# Side-chain replacements in a nanobody directed at a TerD family protein

The target was a TerD family protein from Actinomycetes, possibly a single domain of it. The site comprised a face of β-strands and the adjoining loops.

Target sequence: MSTINMTKGSAPARMTKSSSIRVRCWWDSRTDYDLYALVVYTDGRVETVATFPAEGVPAQLATADGAVKHLGDVGRQTVGIAEEIIEIALDDAIRAVIPVAYSAQSNGTGSFFEYRVSMELDNGLGDRVVITAENANNNSRIYTCVPGMLENTPDGVNVHALEHYSKPRSENRPLVSLARRGLMKKAEVVTIDMDAGPRNAYK

Starting nanobody (VHH) sequence: QVQLQESGGGLVQAGGSLRLSCAASGNNFSDLIVGWYRQAPGKEREFVAGIYLDVGIYADSVKGRFTISRDNAKNTVYLQMNSLKPEDTAVYYCAARLSGSNTEYWGQGTQVTVSS

Folding the sequences together gives this model.
């Protein structure tokens, strides 16, 4: 068993692929967060797994084939540390999974720093990666964080510690895509634009 | 399936220190979300501190004075309580939940009394 602790600026960590990778997001339960995922396919399609809708994007608890699914309200009713979990059956069609931590403005949210929002990835084979929000912004008007990204490669899963934050007061989801980068634009990279996606439909 | 045993309570003067221990039995200690809670007579139980993996959180009333930690080799979670005040007097309970489960396990409690 190995555990790798990452912060923003860490080199990517490697995990062995498995049929069941769990993404756990946990926080101080004095306020309320939601975990959702943006699933980027190798053909450039993007699917969203979320318990709440955005403009033009209905809530759905799993991808169409069931490969990525939200475990619902398990762990949310505990006073102290609350959690949400997304389970991933990674296959070759998935290029990346981008978990997103979100706190609706209507919940009277605090900062990601104040509530210690954290993420763990666990492949069930003894590999664990923890992304600690050491650089979390202490601003109660920031509603969205992408702590990290799972990138599917032929040799395993690369886990990136990102800690990307939305602009203050933005209810917009990240927009993700495959973009061509690098020398002669021969490399496809996953691009995350934190505030360019659809607006969350919370009241 | 998880059993918790607290120890380390007692009587201490204001400004003093105590360390509480919560020993866990059973499998999957690394998957436990462990919290300390306290209840003074006539008051509701309140959250004090919690830990999952190596990330600790604290109630505002104890931040800077209390530290939660874990020792995976001993299957034990600690609460180091410094700069104790009379208002910290309570029965302190250890509670745990396996991550991904709604099942909670509770210890029996240990009394902490802080004299002025």
């Amino acid at each position: 068993m190995s555990t790798i602790n990452m912060t923003k600026g860490s080199a990517p960590a490697r995990m062995t692929k498995s049929s069941s990778i769990r993404v756990r997001c946990w926080w101080d339960s004095r306020t309320d967060y939601d975990l959702y995922a943006l699933v980027v396919y190798t053909d450039g399609r993007v699917e969203t797994v979320a318990t709440f809708p955005a403009e033009g994007v209905p809530a759905q608890l799993a991808t169409a084939d069931g490969a990525v699914k939200h475990l619902g309200d398990v762990g949310r009713q505990t006073v102290g540390i609350a959690e949400e979990i997304i389970e991933i059956a990674l296959d070759d069609a998935i290029r990346a999974v981008i978990p997103v931590a979100y706190s609706a403005q209507s919940n009277g949210t605090g900062s990601f720093f104040e509530y210690r929002v954290s993420m763990e990835l666990d492949n069930g084979l003894g590999d664990r990666v923890v992304i600690t929000a050491e650089n979390a912004n202490n601003n109660s008007r920031i509603y969205t964080c992408v702590p990290g990204m799972l990138e599917n490669t032929p040799d395993g899963v690369n886990v990136h510690a990102l800690e990307h934050y939305s602009k203050p007061r933005s209810e917009n989801r990240p927009l993700v895509s495959l973009a061509r980068r690098g020398l002669m634009k021969k490399a496809e990279v996953v691009t995350i634009d934190m505030d360019a996606g659809p607006r969350n439909a919370y009241k | 399936q998880v059993q918790l045993q607290e120890s380390g309570g007692g009587l201490v003067q204001a400004g003093g220190s105590l360390r509480l221990s919560c020993a866990a039995s059973g499998n999957n200690f690394s998957d436990l979300i462990v919290g300390w809670y306290r209840q003074a007579p006539g008051k509701e139980r309140e959250f004090v501190a919690g830990i999952y993996l190596d990330v600790g959180i604290y109630a505002d009333s104890v931040k800077g004075r209390f530290t939660i930690s874990r020792d995976n080799a001993k299957n034990t979670v600690y609460l180091q309580m410094n700069s104790l005040k009379p208002e910290d007097t309570a029965v302190y309970y250890c509670a745990a939940r396996l991550s991904g489960s709604n099942t909670e396990y509770w210890g029996q409690g240990t009394q902490v009394t802080v004299s002025s």

Numbering runs sequentially along each chain, without an antibody scheme. All structures and binding effects described here were computed, not measured.

On the target's strands, Trp26 and Ile81 lay among charged residues, including Arg24, Glu83, Glu120, Asp122 and Arg128. One loop contributed Gln77 through Gly80. Every replacement was made in the binder and compared with the working design, the best sequence up to that point.

## 1. Ile51Thr and Leu98Phe

Ile51 (CDR2) only grazed target Ile81, and Leu98 (CDR3) only grazed target Glu83. Versus the starting design, the variant was predicted to bind far worse and was discarded. Both new residues remained peripheral, so the contacts did not explain the loss.

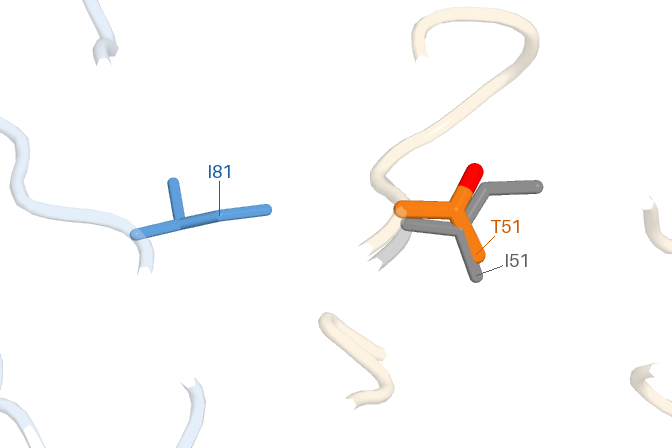
Ile51Thr beside target Ile81, with the old side chain gray, the new one orange and target residues blue. Throughout, dashed lines are the polar contacts of just the one model drawn; some don't hold up in repeat predictions, and the text doesn't count them.

## 2. Ile57Val and Ser99Thr

Ile57 (CDR2) rested against target Asp28, Gly80, Ile81 and Arg116, while Ser99 (CDR3) hydrogen-bonded to target Arg24 and Glu83. The predictions suggested that the pair made the binder more potent, and this became the working design. Val57 kept all but the Gly80 contact. Thr99 gave up the Glu83 bond but both bonded to and packed against Arg24. Its added methyl group may have improved the fit, although neither replacement was tested alone.

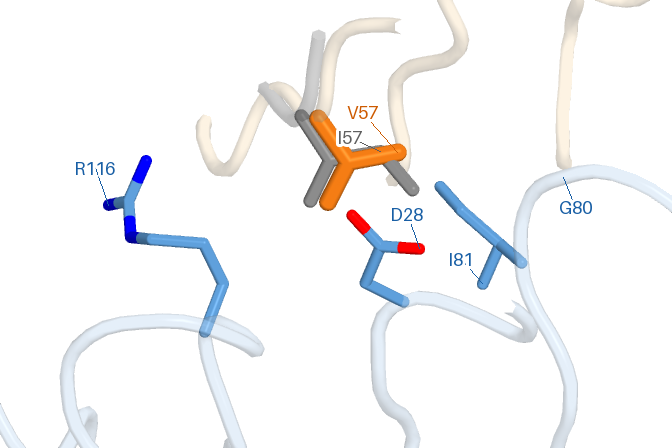
Ile57Val with target Asp28, Gly80, Ile81 and Arg116.

## 3. Asn102Pro and Glu104Tyr

In CDR3, Asn102 hydrogen-bonded to the backbone of target Gly75, and Glu104 brushed target Thr78. Here the replacements raised predicted binding, and both were carried forward. Pro102 made little contact, whereas Tyr104 lay against target Gln77 and Val79. Binder Arg97 shifted its backbone partner from target Ile81 to Gln77. The ring may have covered this target loop better, and proline may have stiffened CDR3.

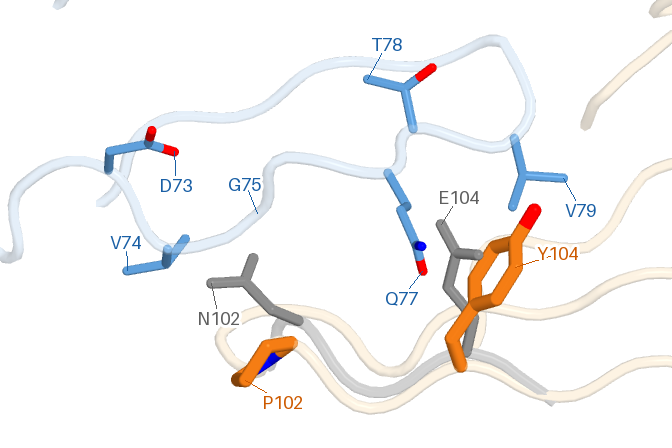
Asn102Pro and Glu104Tyr near target Val74, Gly75, Gln77, Thr78 and Val79.

## 4. Asp31Tyr and Leu53Gln

Asp31 (CDR1) formed a salt bridge with target Arg128 but sat near the like-charged target Asp122. Leu53 (CDR2) contacted target Trp26. The variant's computed affinity came out ahead, making it the working design. Tyr31 packed against target Arg24, Asp122 and Arg128 and hydrogen-bonded to Asp122. Gln53 retained Trp26, reached target Val130 and bonded to target Glu120, while binder Tyr52 gained a bond to Arg128. Neutral polar side chains plausibly suited this patch of mixed charge by bonding without repulsion.

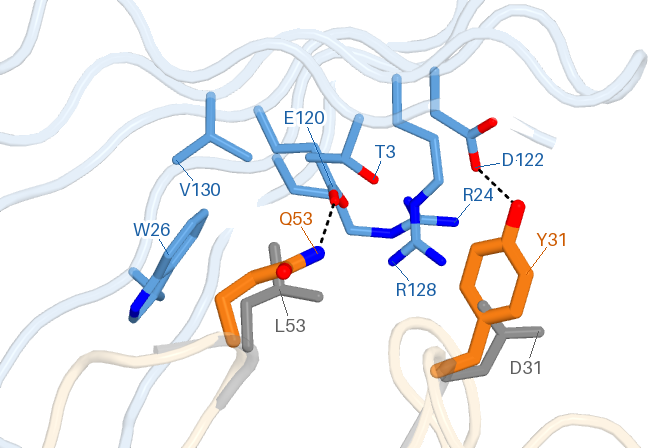
Leu53Gln and Asp31Tyr with target Arg24, Trp26, Glu120, Asp122, Arg128 and Val130.

## 5. Tyr31Gln and Val34Leu

Tyr31 covered target Arg24, Asp122 and Arg128, whereas Val34 (CDR1) scarcely reached target Val79. The predicted affinity declined from that of the working design, which was retained. Gln31 found no stable contact, Leu34 stayed peripheral, and binder Tyr52 lost its bond to target Arg128. Polarity without a broad ring was probably insufficient at position 31.

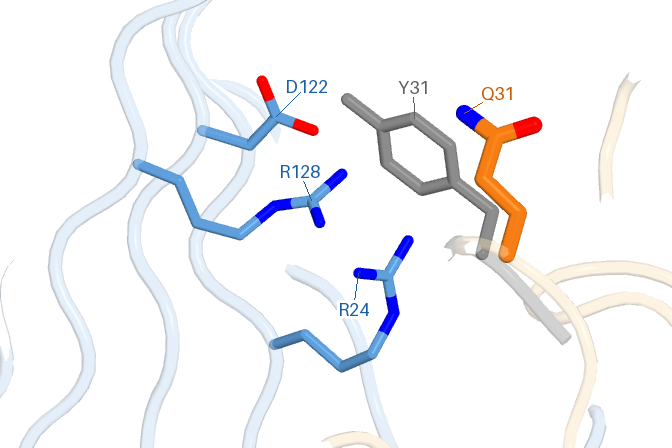
Tyr31Gln with target Arg24, Asp122 and Arg128.

## 6. Tyr31Glu and Tyr52Asn

Tyr31 hydrogen-bonded to target Asp122. Tyr52 (CDR2) packed against target Trp26 and Glu120 and bonded to Glu120 and Arg128. The computed verdict was greatly reduced binding, and the pair was dropped. Glu31 placed a negative charge near Asp122, and Asn52 touched target Trp26 and Ile81 without making either of the former bonds. Repulsion and shorter reach probably compounded the loss of two rings.

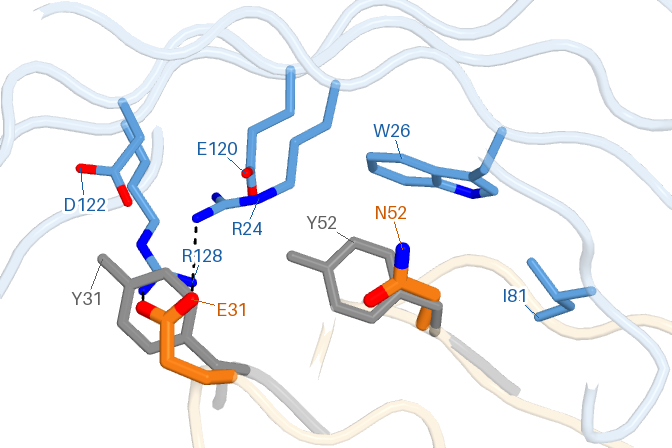
Tyr52Asn and Tyr31Glu with target Arg24, Trp26, Ile81, Glu120, Asp122 and Arg128.

## 7. Gly56Ser and Gly100Leu

Gly56 (CDR2) lightly touched target Arg116, and the backbone of Gly100 (CDR3) hydrogen-bonded to target Glu83. This variant was predicted to bind much more weakly than the working design and was set aside. It could not be placed reliably on the target, so its contacts were unknown. Either glycine may have permitted a tight fit or backbone shape unavailable to larger residues.

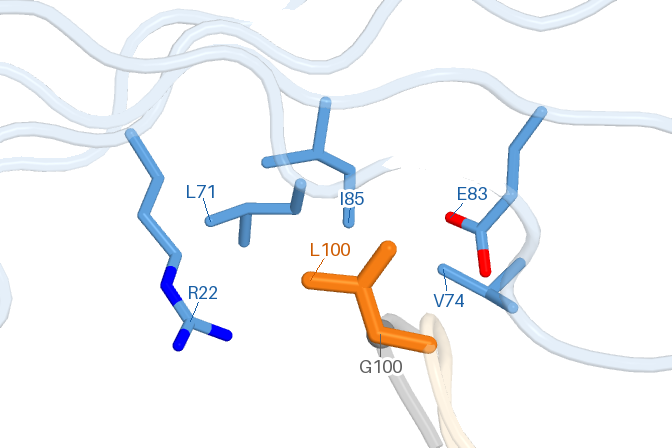
Gly100Leu, laid onto the working design's pose, near target Arg22, Val74, Glu83 and Ile85.

## 8. Pro102Asp and Tyr104Glu

Pro102 skimmed target Val74, and Tyr104 leaned on target Gln77. In the model, the replacements left the binder less potent, and neither was kept. Asp102 made only marginal contact, Glu104 lay against target Thr78, and binder Arg97 returned from the Gln77 backbone to that of Ile81. This partial reversal of design 3 again suggested a benefit from the ring, the proline or both.

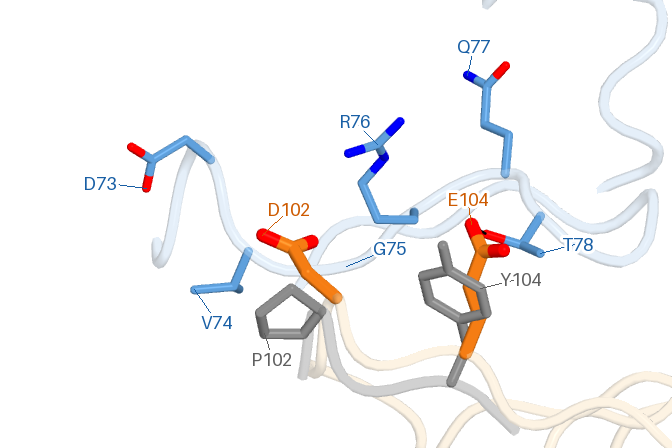
Tyr104Glu and Pro102Asp near target Val74, Gly75, Gln77 and Thr78.

## 9. Tyr31Arg and Gln53Asp

Tyr31 spanned target Arg24, Asp122 and Arg128, while Gln53 contacted target Trp26, Val130 and Glu120. The replacements sharply lowered predicted binding and were rejected. Arg31 approached the like-charged Arg24. Asp53 formed a salt bridge with Arg128, but the glutamine's contacts disappeared, as did the bonds from binder Ser30 to Arg128. One ion pair apparently could not repay these losses.

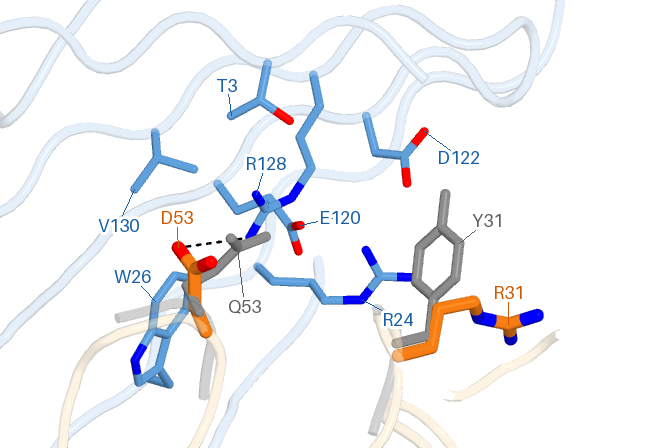
Gln53Asp and Tyr31Arg with target Arg24, Trp26, Glu120, Asp122, Arg128 and Val130.

## 10. Tyr31Arg and Val34Tyr

Tyr31 lay across target Arg24, Asp122 and Arg128, and Val34 was at the fringe of target Val79. The variant's modelled affinity came out behind, so the working design stood. Tyr34 made no lasting contact. Arg31 now formed a salt bridge with Asp122 but was close to both target arginines, whose repulsion probably offset it.

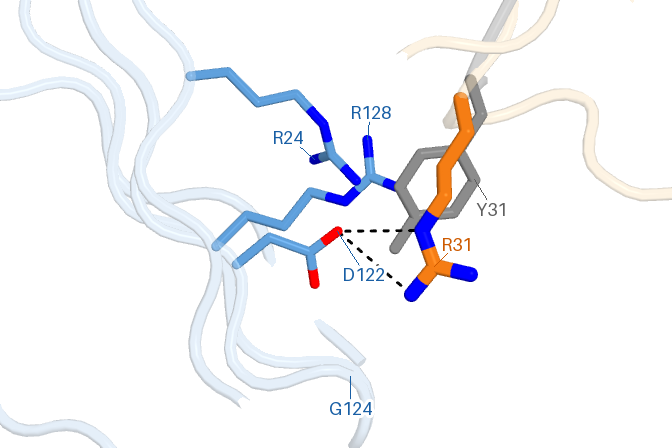
Tyr31Arg with target Arg24, Asp122 and Arg128.

## 11. Tyr52Met and Val57Phe

Tyr52 engaged target Trp26, Glu120 and Arg128, and Val57 fitted against target Asp28, Gly80, Ile81 and Arg116. Predicted affinity fell relative to the working design, and the pair was not adopted. Phe57 exchanged Gly80 for target Trp26 and Trp27, while Met52 kept only Trp26. The broader packing at position 57 seemingly did not compensate for the tyrosine's lost hydrogen bonds.

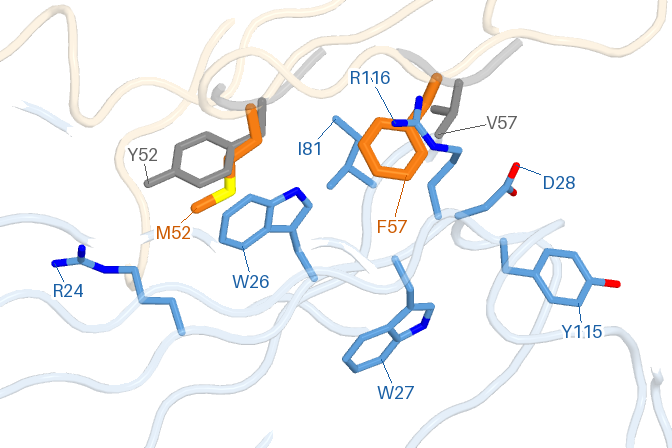
Val57Phe and Tyr52Met with target Trp26, Trp27, Asp28, Ile81 and Arg116.

## 12. Tyr31Asp and Tyr52Ala

Tyr31 hydrogen-bonded to target Asp122, Tyr52 bonded to target Glu120, and both reached target Arg128. The prediction was for substantially reduced binding, and the variant was discarded. Asp31 regained its original salt bridge with Arg128, along with the unfavorable proximity to Asp122. Ala52 touched only target Trp26 and Ile81. As in design 6, removing both tyrosines probably stripped too much packing and bonding from the strands.

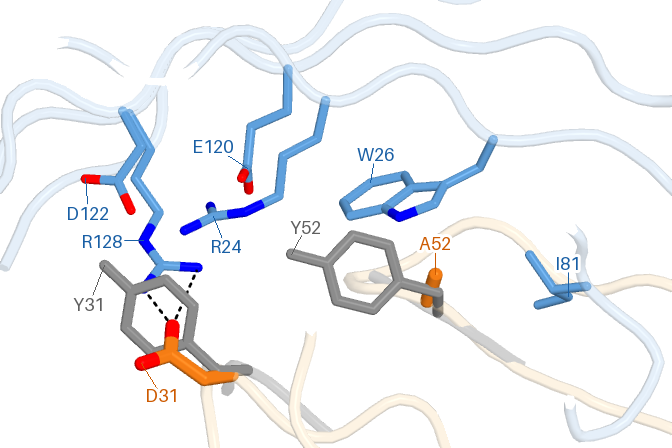
Tyr52Ala and Tyr31Asp with target Arg24, Trp26, Ile81, Glu120, Asp122 and Arg128.

## 13. Tyr58Val and Gly100Asp

Tyr58 (CDR2) had slight contact with target Arg30, and Gly100 bonded through its backbone to target Glu83. Versus the working design, the variant was expected to bind far worse and was not kept. Val58 remained marginal. Asp100 preserved the backbone bond, packed against target Ile85 and formed a salt bridge with target Arg22, so the contacts left the decline unexplained. Losing glycine may have strained CDR3, which would also fit design 7.

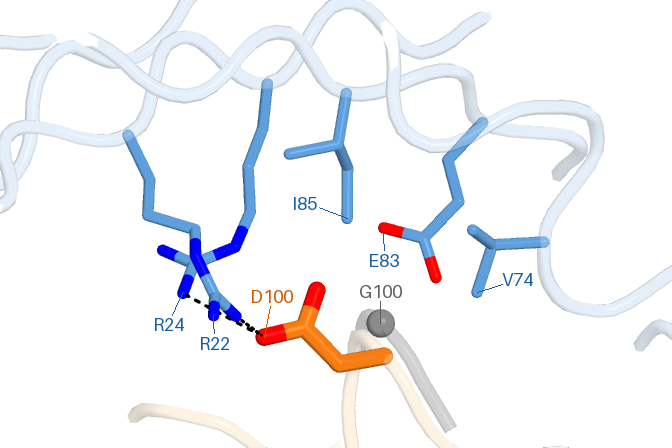
Gly100Asp with target Arg22, Glu83 and Ile85.

## 14. Tyr31Leu and Gly35Thr

Tyr31 rested on target Arg24, Asp122 and Arg128, while Gly35 (CDR1) was barely within reach of target Val79. The calculations indicated a much less potent binder, and the working design remained. Leu31 only brushed the tyrosine's three partners, suggesting that hydrophobic bulk could not substitute for a flat ring with a hydroxyl. Thr35 added little contact but may have crowded the nanobody itself.

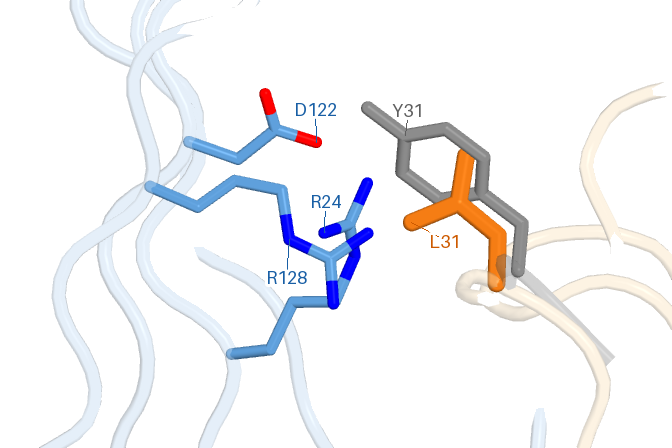
Tyr31Leu with target Arg24, Asp122 and Arg128.

## 15. Ser30Asn and Thr99Met

Ser30 (CDR1) hydrogen-bonded to target Arg128 through both backbone and side chain, and Thr99 bonded to and packed against target Arg24. Here the replacements lowered predicted binding and were dropped. Asn30 kept only the backbone bond. Met99 packed against target Arg24, Trp26 and Glu83 without hydrogen bonding, while binder Tyr31, Tyr52 and Gln53 each lost some packing. Small hydroxyl-bearing residues probably suited these arginines better.

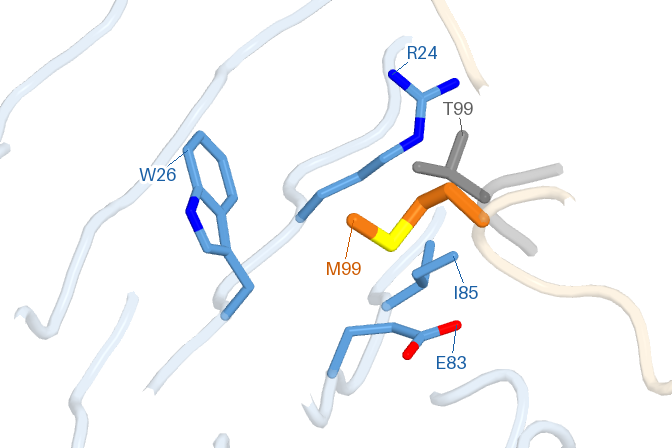
Thr99Met with target Arg24, Trp26 and Glu83.

## The resulting nanobody and the target's preferences

Design 4 was the best overall, carrying Asp31Tyr, Leu53Gln, Ile57Val, Ser99Thr, Asn102Pro and Glu104Tyr. It was predicted to bind far better than the starting nanobody, with a confidently modelled interface.

Final sequence: QVQLQESGGGLVQAGGSLRLSCAASGNNFSYLIVGWYRQAPGKEREFVAGIYQDVGVYADSVKGRFTISRDNAKNTVYLQMNSLKPEDTAVYYCAARLTGSPTYYWGQGTQVTVSS

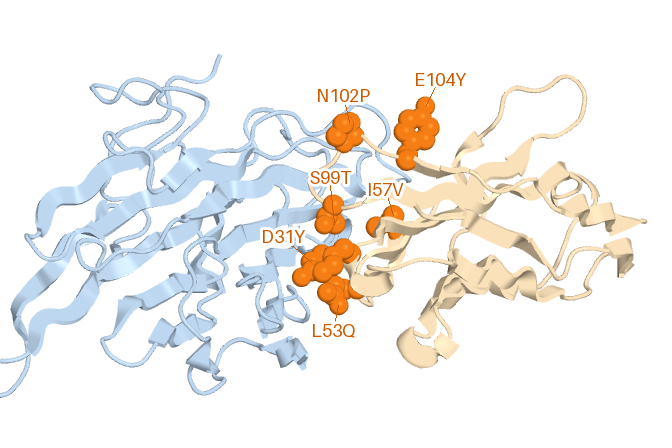
The final complex, with the target pale blue, the binder pale orange and side chains that differ from the start as orange spheres.

Because replacements came in pairs, preferences at single positions remained inferences. Over the target's charged strands, the predictions favored neutral side chains that could both pack and hydrogen-bond: binder Tyr31 across Arg24, Asp122 and Arg128, and binder Tyr52 and Gln53 at Trp26 and Glu120. They also favored small hydroxyl-bearing residues at binder positions 30 and 99, a compact hydrophobic residue at 57, and Pro102 with Tyr104 beside the target loop. Binder Ile33, Tyr37 and Phe47 supplied packing against target Val79 through Ile81, and binder Asp60 and Arg97 formed salt bridges with target Arg30 and Glu83, respectively, although none of these five was varied.

The predictions disfavored either charge at binder position 31, loss of either tyrosine at 31 or 52, and trading packing and hydrogen bonds for a lone salt bridge. Every variant that replaced a binder glycine (35, 56 or 100) was also predicted to bind far worse, so those positions appeared best left alone.